# Designing a nanobody against a GLPGLI family protein

The target is a GLPGLI family protein from *Flavobacterium ardleyense*.

Target sequence (possibly a single domain): MKRYHMKHIILFFLLVQSFLVFSQYKSGRIEYNLVIGHDEKLANDEKFKFVLESAIEGAKLISFDLVFNNESSFFKKKESLENENTGYAEAMSGAKDCYYNIKNGIEKIKQIDNYTGHFVIKYNDETKWELSEETKIIDNYICYKAISTQIVINSKSTFTHPVIAWYCPSIPFSYGPKGYTGLPGLILELQVRHIKWGATKISLSTENKIIDEPTKGKVVTEEEYKNIVIKGSPTF

Starting nanobody, numbered sequentially along the chain: DVQLQESGGGLVQAGGSLRLSCAASGSSLVKYAVGWWRQAPGKEREFVARISSDGKILLADSVKGRFTISIDSAENTLALQMNRLKPEDTAVYYCFAINGDIYWGQGTQVTVSS

A model of the two together, with the target as the first chain:
Amino acid sequence: MKRYHMKHIILFFLLVQSFLVFSQYKSGRIEYNLVIGHDEKLANDEKFKFVLESAIEGAKLISFDLVFNNESSFFKKKESLENENTGYAEAMSGAKDCYYNIKNGIEKIKQIDNYTGHFVIKYNDETKWELSEETKIIDNYICYKAISTQIVINSKSTFTHPVIAWYCPSIPFSYGPKGYTGLPGLILELQVRHIKWGATKISLSTENKIIDEPTKGKVVTEEEYKNIVIKGSPTF
Amino acid sequence: DVQLQESGGGLVQAGGSLRLSCAASGSSLVKYAVGWWRQAPGKEREFVARISSDGKILLADSVKGRFTISIDSAENTLALQMNRLKPEDTAVYYCFAINGDIYWGQGTQVTVSS
């Protein structure tokens, strides 16, 4: 009986020690790949089926870093070979956009460069997640499924695209690729329509790392940016 | 979404020049990767030139030094200046724009005679 109680006390202490180690991580870096999949609408257009196929191949050369700490995160494409295929993949996925997110902040920051200039776009992202009990394992982490929708408004109609995230509660940082946040764990896989960002390398650290807010460019709201690109305002 | 209309094709002698234009409406070209591809009869389509949304230019090896691609953001047009034209440049030329989705024009015929 004493040995049995002592064994449970030792096991409990070991479990508590494991939780404390995870809660001590202060920063990290996740590398993501890019996967462009099949899309029936684009694949059925015989004129441009090859562009989708080229983007699928180009995506294989593209990767991203998410760096984060307890205060913020920064998501950016890594430098890669530039060719026809990567150009289609980048244009299709918005891969050149950078995202800065403050923990628990409503206001988010997107950095966009175009040939008219450099822009720092401040916006509010109101992504609403539906949590699921479905699980899978990514790089030895148990991840849970969350579902949302992306609302797309064009000149003719409003569309929705499915958003699927697999988040890892064992990494208790509420960040992810492409400015997606607000889940109770780090997003290790994100899919928006036919495009997927998947973690390929996870590096966690007990050291804090300072993450600089992007400041290069004209600071604008999302509405101001739309007006600039629609009207062609000279902002060089 | 964006609507694209090509113009400026025609018949030209070898060694001559031609300027293609692609007028865009419904959206500004500055938020797209934009460019040109071409297709000759009985051949597969061929990449010609592209400007990425950040302004980086890529030209096919077959047209480097002869073709120049540009955007006039004030007029919302894409241009392809084609110099020292060869019979091998004979094709239907299409402009395209990509930002998530893909948009294209109707094509314009370029014929280079010997």

Every structure and outcome here came from a structure prediction model's assessment of the interface, and nothing was measured in a laboratory.

## Trial 1: I102L

The CDR3 replacement I102L was predicted to be beneficial. Isoleucine and leucine both lay against target F48 and V51, a helical patch suited to nonpolar side chains. Since the partners were unchanged, the contacts did not explain the gain, although leucine's branching may have fitted better. This variant became the running best.

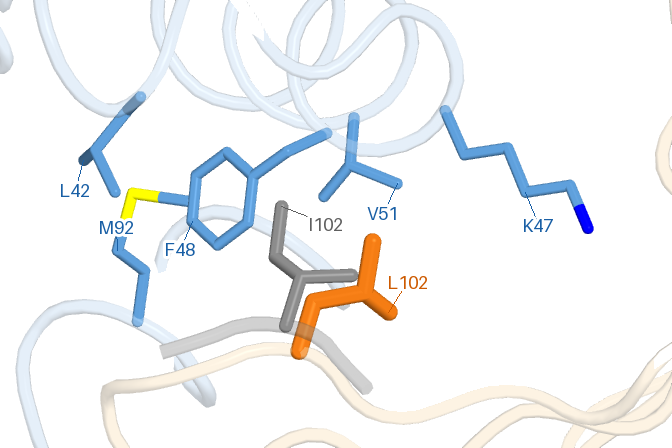
I102L near target F48 and V51, with the old side chain in gray, the new one in orange and target residues in blue. Only one of the repeated predictions is pictured each time, with dashes for its possible hydrogen bonds; the description keeps to bonds found in a majority of the models.

## Trial 2: D54K/K56Y

With D54K/K56Y in CDR2, the nanobody was predicted to bind far more weakly, and the pair was discarded. Binder D54 had formed a salt bridge with target K96, while binder K56 sat near that same positive charge. The variant could not be placed reliably. Turning an attraction at position 54 into a repulsion was a plausible cause, but the tyrosine's effect could not be separated.

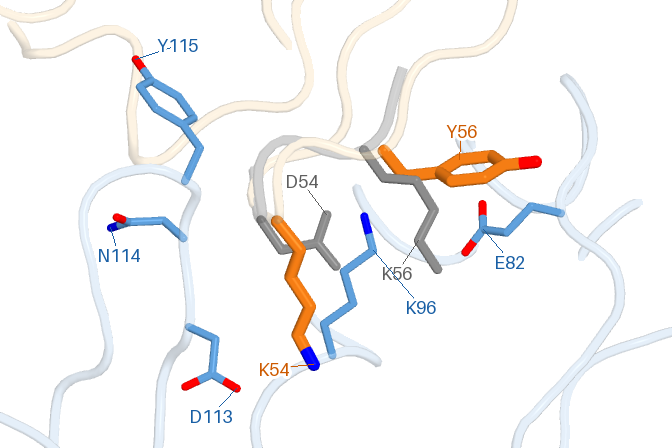
D54K/K56Y near target E82, K96 and D113.

## Trial 3: A33L/L58R

A33L/L58R came out ahead in the prediction and became the running best. In CDR1, A33 had only grazed target A91, whereas the larger leucine reached both Y88 and A91. In CDR2, R58 kept the old leucine's contact with target N83 and, in place of packing against E84, hydrogen-bonded to the backbone of E82. Either better nonpolar filling or a polar group beside an acidic stretch could have helped.

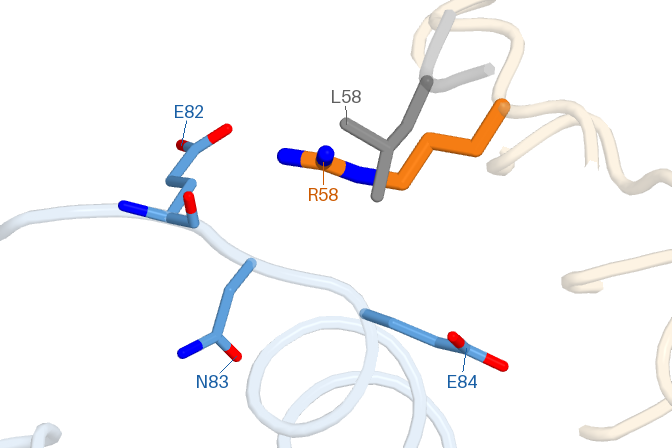
L58R beside target E82, N83 and E84.

## Trial 4: L33V/G100L/L102V

L33V/G100L/L102V was predicted to be strongly deleterious and was not kept. The shorter V33 touched target A91 but no longer Y88, while V102 still met F48 and V51. In CDR3, G100 had shared a backbone hydrogen bond with target A91; leucine lost it and lay against H161, H194 and I195 instead. Binder F96 also lost contact with target Y88. The new contacts apparently did not compensate for the weakened grip on this helix.

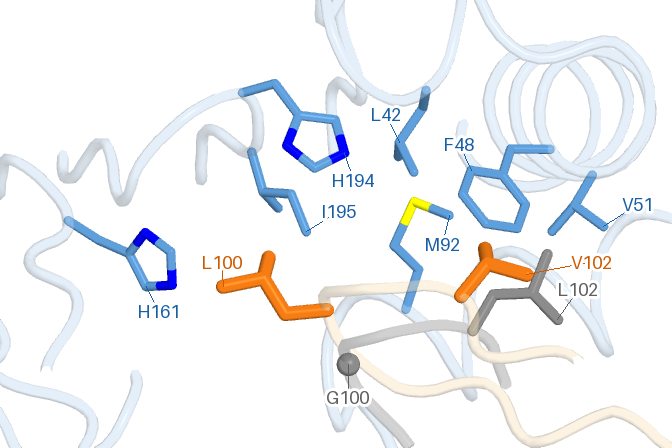
G100L/L102V with target F48, V51, H161, H194 and I195.

## Trial 5: L33K/S53H/R58Y

L33K/S53H/R58Y fell far behind in the prediction, leaving the running best unchanged. No dependable binding geometry emerged. Previously, L33 had covered target Y88 and A91, and S53 and R58 had hydrogen-bonded to the backbones of target Y115 and E82, respectively. Burying a lysine's charge against the helix could have been costly, though either new ring might also have interfered.

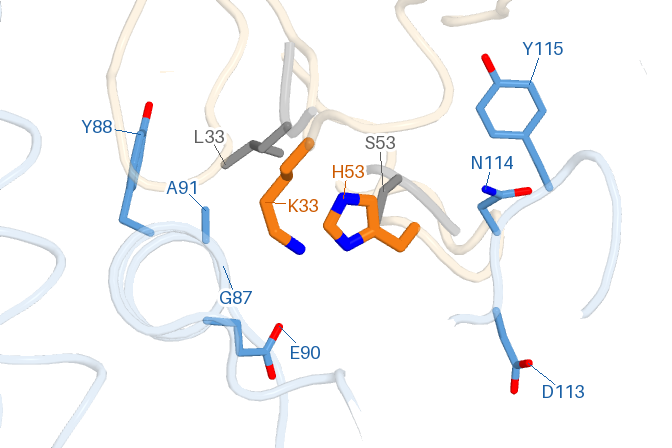
L33K/S53H near target Y88, A91 and Y115.

## Trial 6: V30K

Predicted affinity was lower with the CDR1 replacement V30K, which was dropped. Valine had nestled among target N114, Y115, T116 and V229, and lysine retained only Y115 and T116. Binder I98 also lost contact with target V51. A long, charged side chain probably suited this uncharged site poorly.

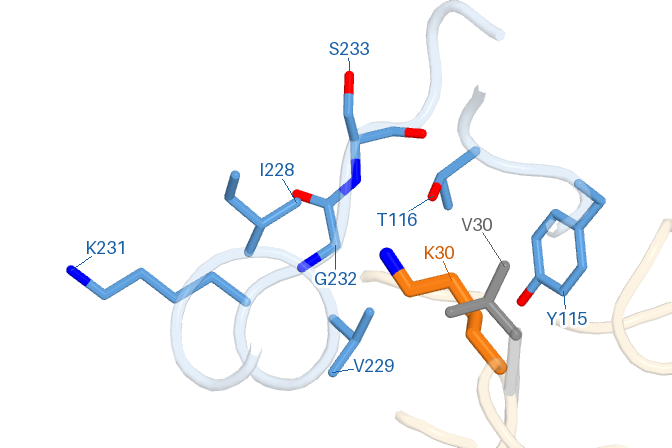
V30K near target Y115, T116 and V229.

## Trial 7: S52L/S53G

The CDR2 pair S52L/S53G was predicted to be highly damaging and was set aside. S52 had brushed target Y115, and leucine found no consistent partner. G53 preserved the backbone hydrogen bond to Y115. Binder R50 and R58 gained salt bridges with target E84, but R50 lost its bond to that residue's backbone. These changes hardly explained so large a decline; added bulk or glycine's flexibility may have unsettled the loop.

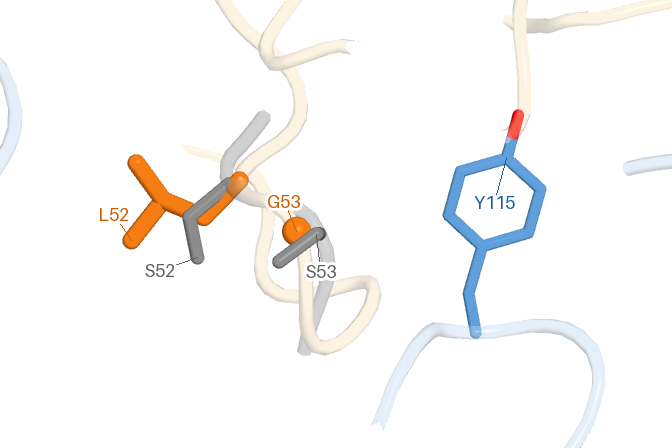
S52L/S53G beside target Y115.

## Trial 8: S52R

S52R alone was predicted to be deleterious and was not carried forward. Unlike the small serine, arginine reached target E82 and E90 to form salt bridges, but it also approached the positive K96. Hydrogen bonds from binder W37 to target Y88 and from binder R50 to the E84 backbone disappeared. The new ion pairs evidently did not repay the repulsion and disturbance, and position 52 may favor a small residue.

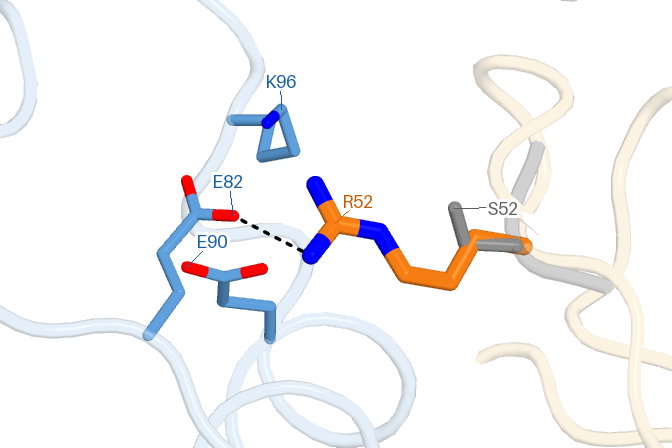
S52R among target E82, E90 and K96.

## Trial 9: L33S/R50H

Predicted affinity was much lower for L33S/R50H, so the running best stood. The model found no convincing placement for this variant. Serine offered little to replace leucine's packing on target Y88 and A91. In CDR2, histidine was probably too short to reproduce R50's hydrogen bonds to the backbone of target N83 and E84. Either loss could have been responsible.

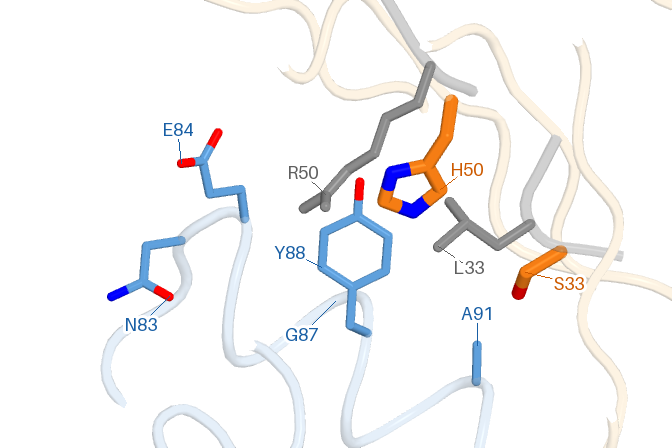
L33S/R50H near target N83, E84, Y88 and A91.

## Trial 10: S28T/V30A

The CDR1 pair S28T/V30A was predicted to be advantageous and became the running best. S28 had hydrogen-bonded to target V229, whereas T28 only skimmed I230. A30 gave up valine's contacts with N114, T116 and V229, but still touched Y115 and gained a hydrogen bond to it through its own backbone. Framework S73 also met target S233. The loop may have settled more comfortably, which suggested that losing V229 was not by itself the problem with V30K.

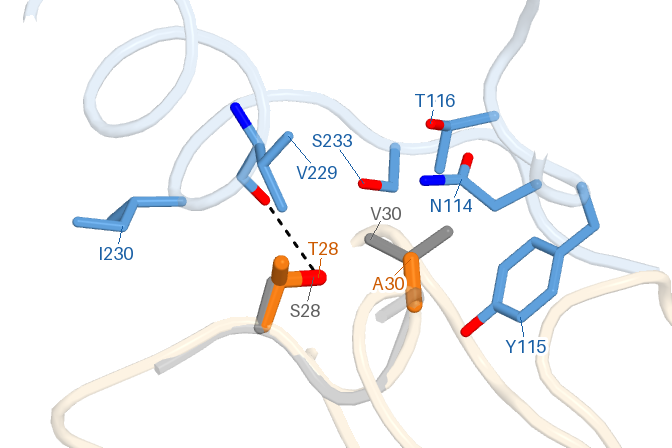
S28T/V30A near target Y115, V229 and I230.

## Trial 11: D101E/L102N

With D101E/L102N in CDR3, the design was predicted to bind much more weakly and was rejected. D101 had only loosely approached target F159 and R193. The longer glutamate packed against F159, hydrogen-bonded to H161 and formed a salt bridge with R193. Meanwhile, N102 kept target F48 but lost V51, and binder I51 lost target F236. Poorer coverage of the nonpolar patch may have outweighed the added polar bonds.

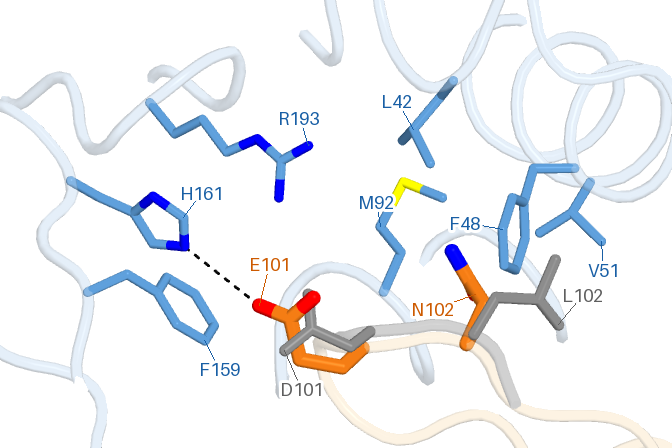
D101E/L102N with target F48, V51, F159, H161 and R193.

## Trial 12: K31R/I98L/L102Q

K31R/I98L/L102Q was predicted to bind more tightly and became the running best. In CDR1, K31 had scarcely reached target Y225, while arginine lay against Y225 and K226. Binder S27 and T28 gained hydrogen bonds to the backbones of target K226 and I228.

In CDR3, L98 kept target Y88 and A91 and exchanged V51 for M92. Q102 preserved the packing on F48 and V51 and added a hydrogen bond to the F48 backbone. Glutamine, one carbon longer than asparagine, could apparently cover the patch while satisfying its amide. No single replacement could be credited with the gain.

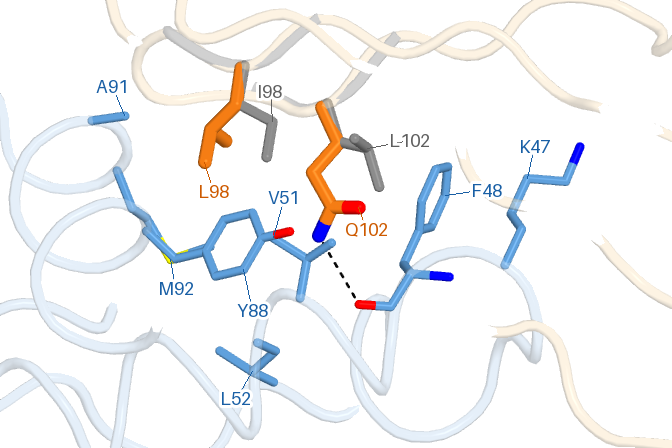
I98L/L102Q with target F48, V51, Y88, A91 and M92.

## Trial 13: R31E/Q102K

R31E/Q102K was predicted to be severely damaging and was discarded. The binder shifted on the target. E31 hydrogen-bonded to target Y225 and touched V229 but lost K226, and the bonds from binder S27 and T28 to target K226 and I228 vanished. K102 formed a salt bridge with target D45 and touched L42 and F48, giving up V51 and the bond to the F48 backbone. Again, a new salt bridge seemed a poor exchange for the earlier fit.

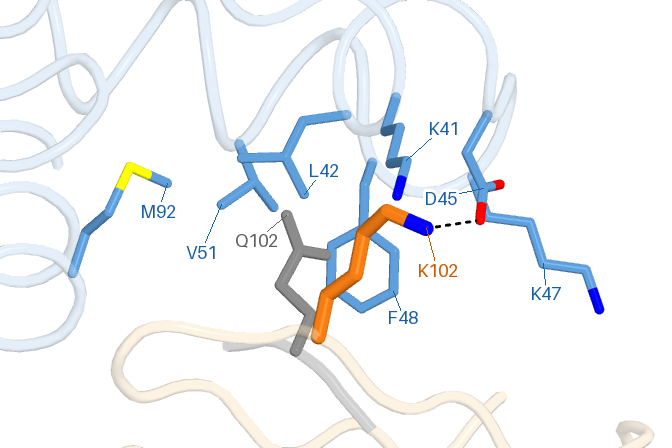
Q102K near target L42, D45, F48 and V51.

## Trial 14: F96Y/L98D/G100R

The CDR3 combination F96Y/L98D/G100R came out far behind in the prediction and was not adopted. Its position on the target was too uncertain to assign contacts. Binder F96 and L98 had both rested on target Y88, with L98 also covering A91 and M92, and G100 had bonded to the A91 backbone. Aspartate on this nonpolar surface was a likely liability, as was a bulky arginine in place of glycine.

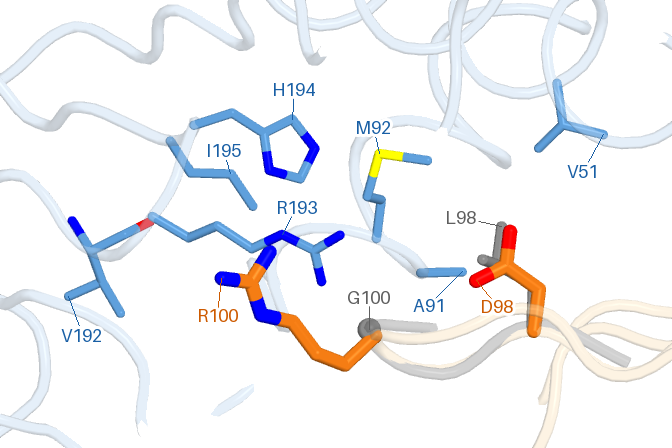
L98D/G100R laid onto the earlier design's pose, near target A91, M92 and R193.

## Trial 15: R31D/S53N/D101T

R31D/S53N/D101T gave far lower predicted affinity and was not retained. D31 hydrogen-bonded to target Y225 but lost K226, and binder S27 and T28 again lost their bonds to target K226 and I228, as they had alongside E31. N53 kept the backbone bond to target Y115. D101 had formed a salt bridge with target R193 in the running best, but threonine made no lasting contact. The changes at both 31 and 101 may have contributed.

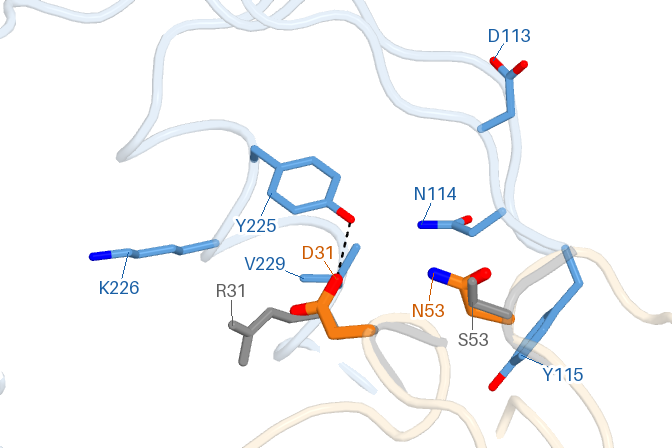
R31D/S53N near target Y115, Y225 and K226.

## The final design

The best design overall came from trial 12 and differed from the start by S28T/V30A/K31R/A33L/L58R/I98L/I102Q. It was predicted to bind far more tightly than the starting nanobody, with a confidently modelled interface.

Final sequence: DVQLQESGGGLVQAGGSLRLSCAASGSTLARYLVGWWRQAPGKEREFVARISSDGKIRLADSVKGRFTISIDSAENTLALQMNRLKPEDTAVYYCFALNGDQYWGQGTQVTVSS

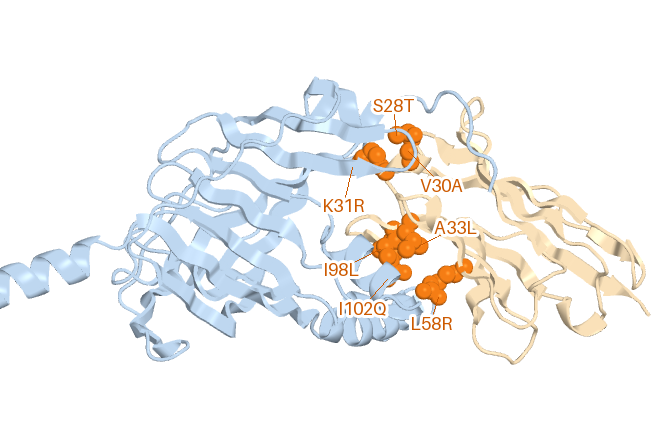
The final complex, with the target in pale blue, the binder in pale orange and the side chains that differ from the start as orange spheres.

## What this target wants from a binder

The predictions favored nonpolar coverage of two helical patches, although most replacements were tested only in combination. Binder L33, F96 and L98 covered the patch formed by target Y88, A91 and M92, with G100 bonding to the A91 backbone. Framework W37 and W104 joined position 102 on target F48, F50 and V51. Leucine or glutamine at 102, each reaching both F48 and V51, appeared in the favored designs.

Around these patches, the predictions favored hydrogen bonds to the target backbone, from binder R50 to E84, S53 to Y115, and S27 and T28 to K226 and I228. The last two accompanied arginine at 31. The best design also paired binder D54 with target K96, K56 with E82, and D101 with R193, and had small residues at 30 and 52.

The predictions argued against lysine at 30 and arginine at 52. Less directly, they disfavored charged or small polar residues at 33, aspartate at 98, bulk at 100, acids at 31 and charge reversal at 54. Added salt bridges repeatedly failed to help when existing packing or backbone hydrogen bonds were lost.